Mutating a nanobody against an archaeal nicotinamide-nucleotide adenylyltransferase

The nanobody covered a patch of helices and neighboring loops on nicotinamide-nucleotide adenylyltransferase from a TACK group archaeon, where hydrophobic side chains lay among charged ones. All structures and binding effects described here came from computation, and none was measured.

Target sequence: MRGLMMGRFQPFHLGHLKLAEQILKECDEVIIAITSSQFNYLEKDPFTAGERIEMIHNSLKDISIDMSKIFVVSLENQFNVATWASYLKSALPHFDKVYSGNDYVSMLLSDSGIHVVKPVFLDRTKFNATKIRNMIILNENWKDFVPNAVYELLIKINAKNRLTVISKTDTKPTEH

Starting nanobody: EVQLVESGGGLVQAGGSLRLSCVASGITDDLWYMAWYRQPPGNERDWVATIISRKLDYADSVKGRFTVSRDNAKNTLYLQMNSLEPEDTATYYCWDKLRQIWGQGTLVTVSS

Co-folded model of the target and the binder:
């Protein structure tokens, strides 16, 4: 039995880590798929796929998860929504069910015959990647919303400076 | 509504032991990411111990003397405190980091 969770993980936060462990209680293995993996150094997607892989890997390792049960896979953004389920089946290892609290994702996958499970609990008003990114810029107490491994990584890469520069620039690298 | 209630505090002689409990009510899941903090009289809250999943971490001042455990069937977090010293006198709080809620605290007084 293999469960799938998906997200941009910009950054990976405690809500994501809890979900990964929930899946491992109900399944033998978990696929953690990083969506929009081609985007980085942008206001809504500031961290690279490699940085996000490190966030996920180190956070699970730090809580003594058996890493042989973990797949971390990158998914690029797809423009054709109607073929998205086929893309997932092609780009990912085999999965039996998807864990998503997003009604739009649930509809798209269910319409394609994919079994979708809602997570037990996730307070999205507290565990929101956009809110966490804003807290980093404002030097608020964002440490309490992320795994320690994510905190350490974001300090190491000087995430506050990166986010601040991105939010203030009038030039977008991808436009040139 | 989720609430945390600590109990088991009291007066104890130096060298003695106490077991604190933190009972969670109104939760639909387990006590996944929890911590114990303490606030000595007239001071700020200090970190004591953390449990996330099955991983335990302790402040240097309590290592070897304090033990955290959890009973998810009872939604209860425990702090076993052994070899108590007067410096351990404080109000002890449990903290649910995932839900961002504090308990009301239980007072521990260690006399000489």
């Amino acid at each position: 039995m293999r469960g799938l969770m998906m997200g941009r993980f910009q950054p990976f936060h405690l809500g994501h880590l809890k979900l990964a462990e929930q899946i491992l209680k109900e399944c033998d293995e978990v696929i953690i798929a990083i969506t929009s993996s081609q985007f980085n150094y942008l206001e809504k997607d500031p961290f690279t796929a490699g940085e996000r892989i490190e966030m996920i890997h180190n956070s699970l390792k730090d809580i003594s998860i058996d890493m042989s049960k973990i797949f971390v896979v990158s998914l690029e953004n797809q423009f054709n929504v109607a073929t998205w389920a086929s893309y997932l089946k092609s780009a990912l290892p085999h999965f039996d069910k998807v864990y998503s609290g997003n009604d739009y994702v649930s509809m798209l996958l269910s319409d394609s015959g994919i079994h979708v499970v809602k997570p037990v609990f996730l307070d999205r008003t507290k565990f929101n990647a956009t809110k966490i990114r804003n807290m980093i810029i404002l030097n608020e107490n964002w440490k309490d919303f992320v795994p320690n491994a994510v905190y350490e990584l974001l300090i190491k890469i000087n995430a506050k400076n990166r986010l601040t520069v991105i939010s203030k620039t009038d030039t977008k690298p991808t436009e040139h | 509504e989720v609430q945390l209630v600590e109990s088991g505090g009291g007066l104890v002689q130096a060298g003695g032991s106490l077991r604190l409990s933190c009972v969670a009510s109104g939760i639909t899941d387990d006590l996944w990411y929890m911590a114990w903090y303490r606030q000595p009289p007239g001071n700020e809250r200090d970190w004591v111990a953390t449990i996330i999943s099955r991983k335990l971490d302790y402040a240097d001042s309590v290592k070897g003397r304090f033990t955290v455990s959890r009973d998810n069937a009872k939604n209860t977090l425990y702090l076993q405190m052994n070899s108590l010293e007067p410096e351990d006198t404080a109000t002890y709080y449990c903290w649910d980091k995932l839900r961002q809620i504090w308990g009301q605290g239980t007072l521990v007084t260690v006399s000489s």

Residues are numbered sequentially along each chain, not by an antibody scheme. Every mutation was in the nanobody, and each mutant was compared with the reference, the best design up to that point.

The first mutant combined D29N, D30G and Y33V in CDR1 with S53I in CDR2, and it ranked far lower than the start. Asp30 had formed salt bridges with the target's Lys18 and Lys25, Tyr33 had rested on its Leu14, and Ser53 had hydrogen-bonded to its Glu21. The mutant could not be placed reliably, and no single mutation could be blamed.

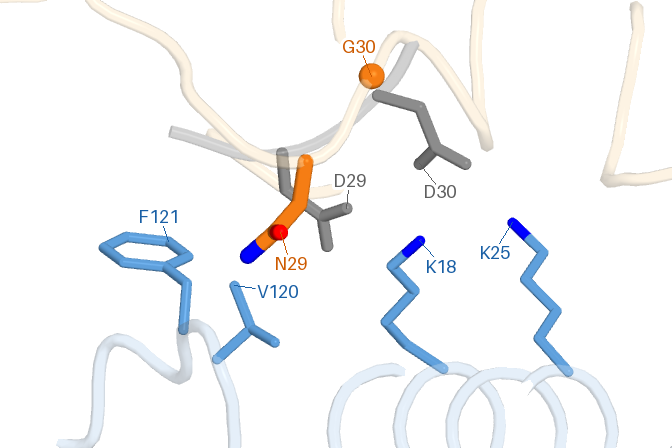
D29N and D30G overlaid on the earlier pose near target Lys18 and Lys25, with old side chains gray, new ones orange and target residues blue. Each close-up shows one of several predicted models, with close polar atoms joined by dashes; only those that persist from model to model count as bonds in the text.

L31M, in CDR1, left the ranking essentially unchanged. Neither leucine nor methionine touched the target consistently in this pose, which probably explained the indifference.

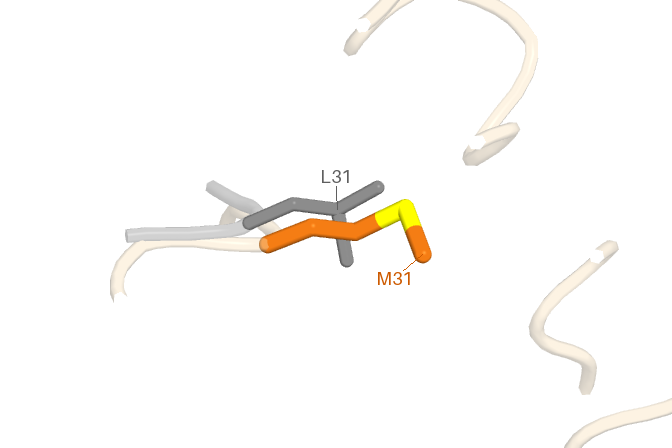
L31M, with no target residue near enough to draw.

With K97I in CDR3, the predicted effect was large and positive. Lys97 had formed a salt bridge with the target's Asp144, whereas isoleucine lay against its Leu14. The nanobody shifted, bringing Tyr33 onto target Leu17 and the Lys18 backbone, and Leu31 onto Glu21, while Trp32 left Leu17 and Lys18, and Asp30 lost its bridge to Lys18. Hydrophobic contact apparently favored a better seating than the ion pair had. This mutant became the reference.

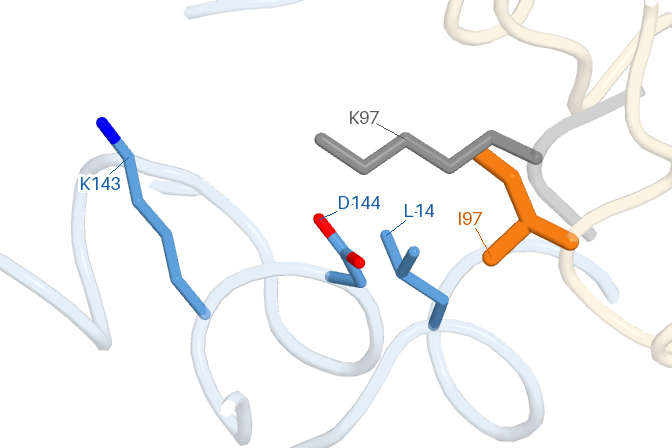
K97I with target Leu14, Lys143 and Asp144.

Q100L, also in CDR3, ranked higher and was carried forward. Leucine gave up glutamine's hydrogen bond to the backbone of target Lys126 but still lay against Lys126 and Phe145, whose hydrocarbon surfaces may have suited it better. Elsewhere, the nanobody's Arg54 gained a hydrogen bond to the backbone of target Ile63.

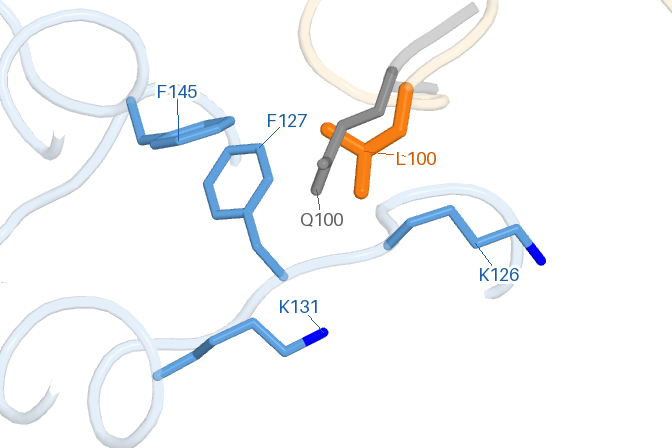
Q100L with target Lys126, Phe127, Lys131 and Phe145.

A mutant carrying L31F, S53A, R54Q and L98I was expected to be a much weaker binder. Phe31 lost leucine's contacts along the target helix from Lys18 to Lys25, and Ala53 could not hydrogen-bond to Glu21. Gln54 kept the bond to target Ile63, but Ile98 lacked leucine's backbone pairing with Lys126. Any of these losses could have contributed.

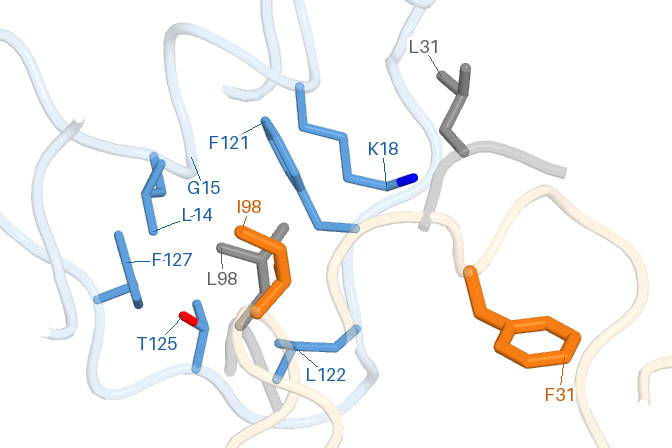
L98I and L31F with target residues including Leu14, Lys18 and Phe127.

For I52Y in CDR2, the predicted effect was neutral. Isoleucine had touched only the target's Leu14, while tyrosine also reached Leu17, Ile63 and Pro147 and hydrogen-bonded to the Asn148 backbone. The contacts did not explain why this brought no gain, and the reference stayed.

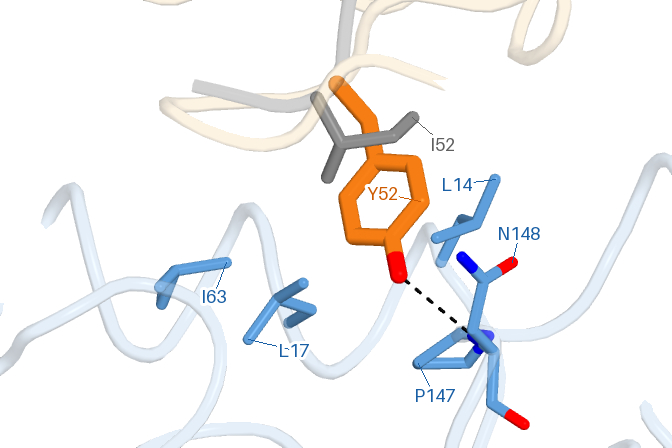
I52Y with target Leu14, Leu17, Ile63, Pro147 and Asn148.

Together, D30E, S53N, R54W and L100W had a strongly negative predicted effect. The original residues had engaged the target's Lys25, Glu21, Ile63 and Phe145, respectively. Every replacement was larger, so crowding was plausible, but no dependable pose emerged to show it.

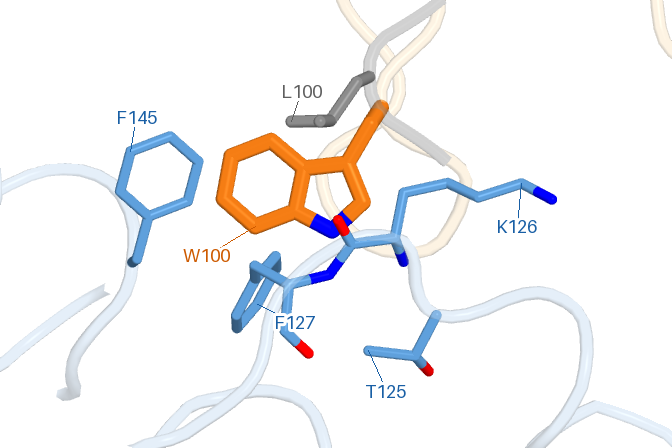
L100W overlaid on the earlier pose, with target Lys126, Phe127 and Phe145.

T28P in CDR1 ranked level with the reference and was not kept. Threonine had no lasting contact, and proline only grazed the target's Leu122.

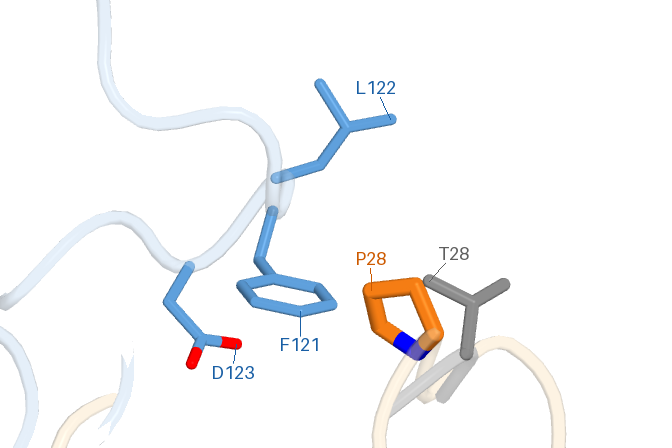
T28P with target Phe121, Leu122 and Asp123.

S53D was expected to make a far weaker binder. Serine's hydroxyl had bonded to the target's Glu21, and a carboxylate there would probably repel that glutamate. The nanobody moved, leaving Asp53 just brushing target Leu42 and breaking the backbone bond between its own Leu98 and target Lys126.

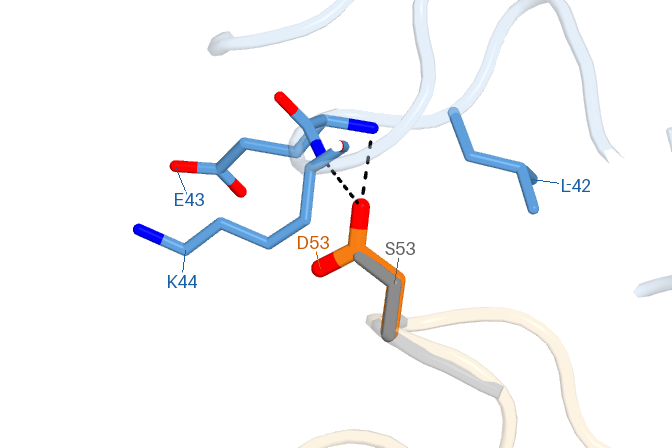
S53D, with the old nanobody overlaid on the new pose, near target Leu42, Glu43 and Lys44.

The combination of L31M, I52Y, K55H and R99Q ranked higher and became the reference. Met31 preserved leucine's contacts along the target helix, Tyr52 again spread from Leu14 to Pro147, and His55 settled against Asn148, which lysine had hardly reached. Arg99 had sat near the like-charged target Lys18, whereas neutral Gln99 leaned on Arg124. The nanobody's Thr28 also gained a hydrogen bond to Arg124. Relief of repulsion may have helped, but the credit belonged to the set, even though L31M and I52Y had each been neutral in earlier backgrounds.

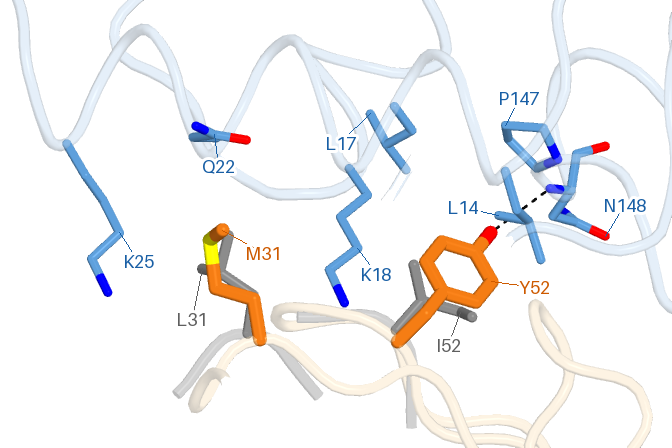
L31M and I52Y with target residues including Leu14, Lys18, Lys25 and Asn148.

When M31R, Y52H, L98R and L100I were introduced together, the mutant ranked far lower. Met31 and Leu98 had both lain against the target's Lys18, so arginines there plausibly brought repulsion. The packing of Tyr52 and Leu100 was also at stake, and without a trustworthy pose the causes stayed unresolved.

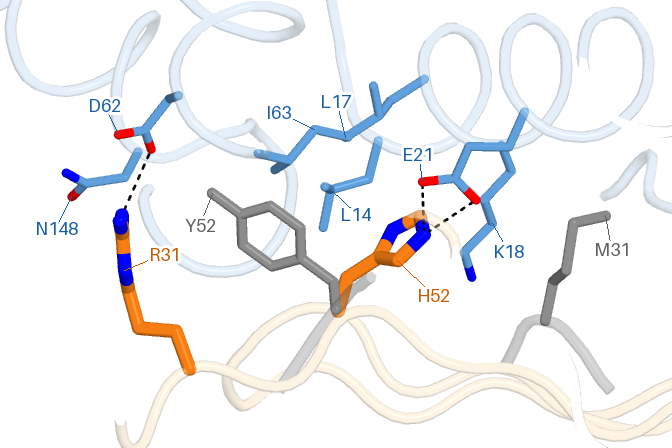
Y52H and M31R with target residues including Leu17, Lys18, Glu21 and Ile63.

D30Y made no appreciable difference to predicted binding and was set aside. Aspartate's salt bridge with the target's Lys25 vanished, tyrosine found no stable partner, and hydrogen bonds from Thr28 and Met31 were lost too. That ion pair seemed dispensable, perhaps because water competed for it.

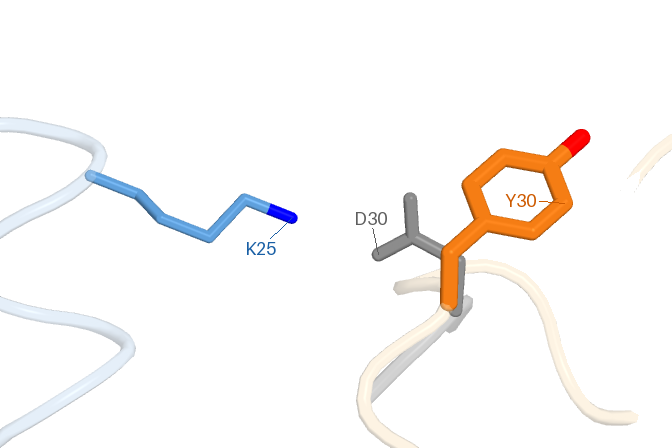
D30Y with target Lys25.

The predicted effect of Y33D was strongly negative. The tyrosine had covered the target's Leu14, Leu17 and Lys18 and hydrogen-bonded to Glu21 and the Lys18 backbone. No convincing pose remained, probably because aspartate removed that cover and put negative charge near Glu21.

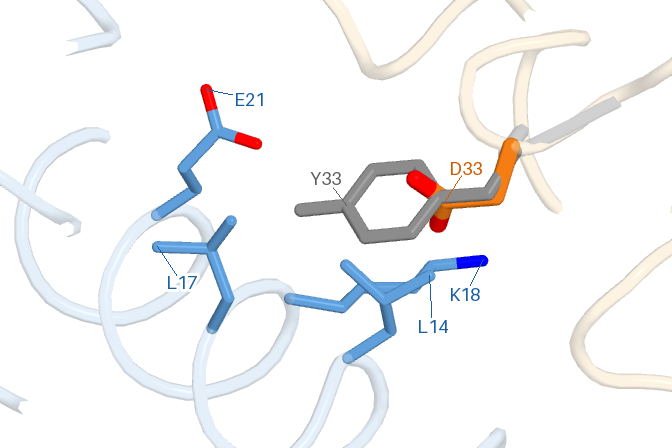
Y33D overlaid on the earlier pose, with target Leu14, Leu17, Lys18 and Glu21.

I97K, a return to the starting residue, ranked far lower. Lysine recovered the salt bridge to target Asp144 but gave up isoleucine's contacts with Leu14 and Phe145. The pose shifted, returning the nanobody's Trp32 to the helix and costing Asp29 its bridge to target Lys18. This supported the inference that hydrophobic contact at position 97 set the favored pose.

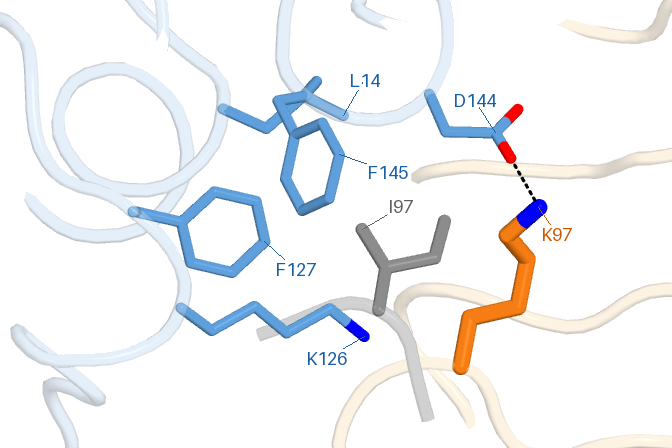
I97K with target residues including Leu14, Asp144 and Phe145.

A much weaker binder was expected from D29E, Y33D, R54K and I97D, a set that included one mutation already unfavorable alone. Asp29 had paired with the target's Lys18, and Arg54 had touched its Ile63 and Ser64. The new aspartates replaced side chains that had covered target Leu14, which may explain why no reliable pose was found.

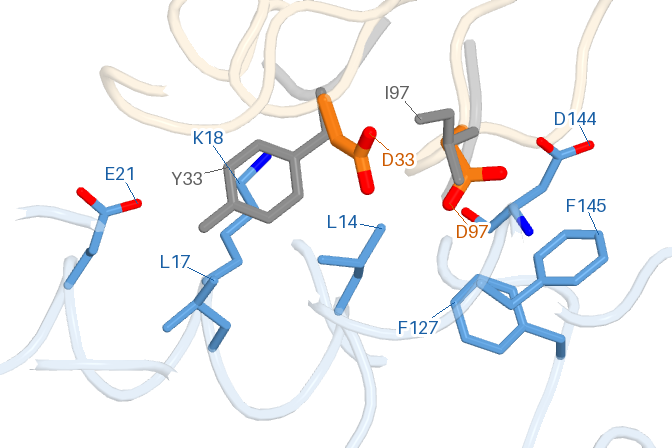
Y33D and I97D overlaid on the earlier pose, with target residues including Leu14, Glu21 and Asp144.

The mutant with G26H, D29S, D30E and Y52F ranked far below the reference. Gly26 had only skimmed the target's Arg124, but serine could not replace the salt bridge from Asp29 to Lys18. Glu30 lengthened the partner of target Lys25, and Phe52 lacked the hydroxyl available for bonding to Asn148. The pose was too uncertain to separate these effects.

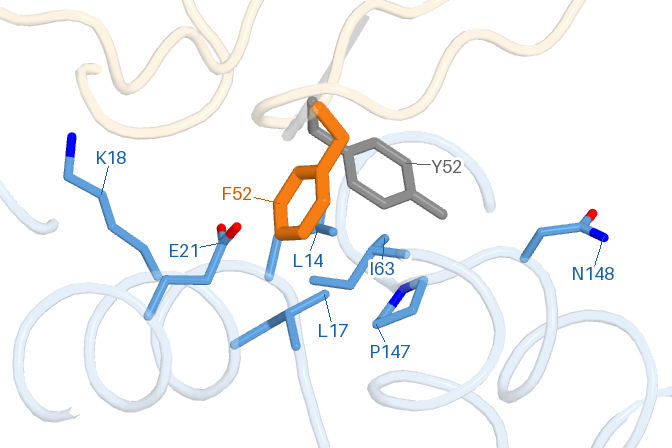
Y52F with target residues including Leu14, Leu17, Pro147 and Asn148.

L100E was expected to bind about as well as the reference and was not adopted. Glutamate still lay against the target's Lys126 and Phe145 and added a salt bridge to Lys131, which perhaps offset the loss of hydrophobic character.

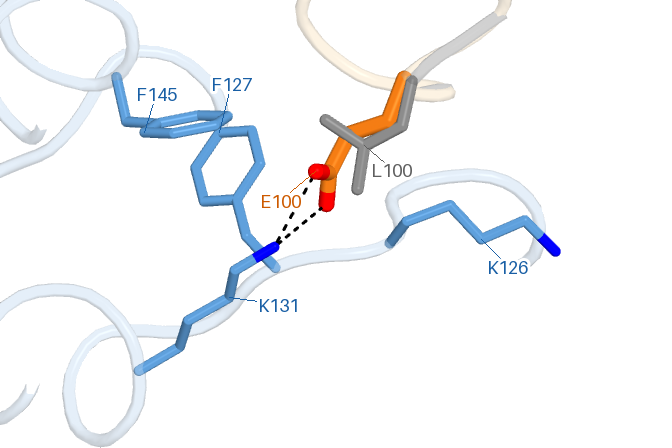
L100E with target Lys126, Phe127, Lys131 and Phe145.

The best design carried L31M, I52Y, K55H, K97I, R99Q and Q100L. It ranked far higher than the start, and its interface was predicted with confidence.

Final nanobody: EVQLVESGGGLVQAGGSLRLSCVASGITDDMWYMAWYRQPPGNERDWVATIYSRHLDYADSVKGRFTVSRDNAKNTLYLQMNSLEPEDTATYYCWDILQLIWGQGTLVTVSS

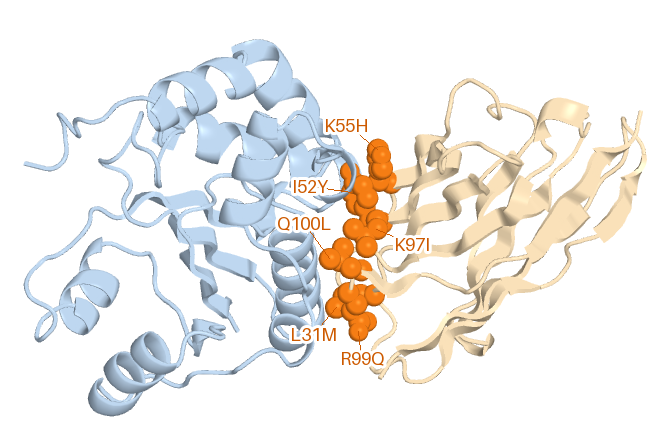
The final complex, with the target pale blue, the nanobody pale orange and the side chains changed from the start as orange spheres.

The predictions favored a binder that covered the target's Leu14, Leu17 and Phe145 with hydrophobic side chains and offered neutral hydrogen-bond donors to its Glu21. In the nanobody, the clearest preferences were isoleucine over lysine at 97, and tyrosine at 33 and serine at 53 over aspartate. Leucine or methionine at 31 and leucine at 98 lay against target Lys18, while position 100 accepted leucine or a salt-bridging glutamate. Tyr52, His55 and Gln99 were favored only as part of a combination, and positions 28 and 30 tolerated the single changes tried. The predictions argued against acidic side chains near target Glu21, against trading hydrophobic contact for a salt bridge to Asp144 and, less certainly, against positive charge near Lys18.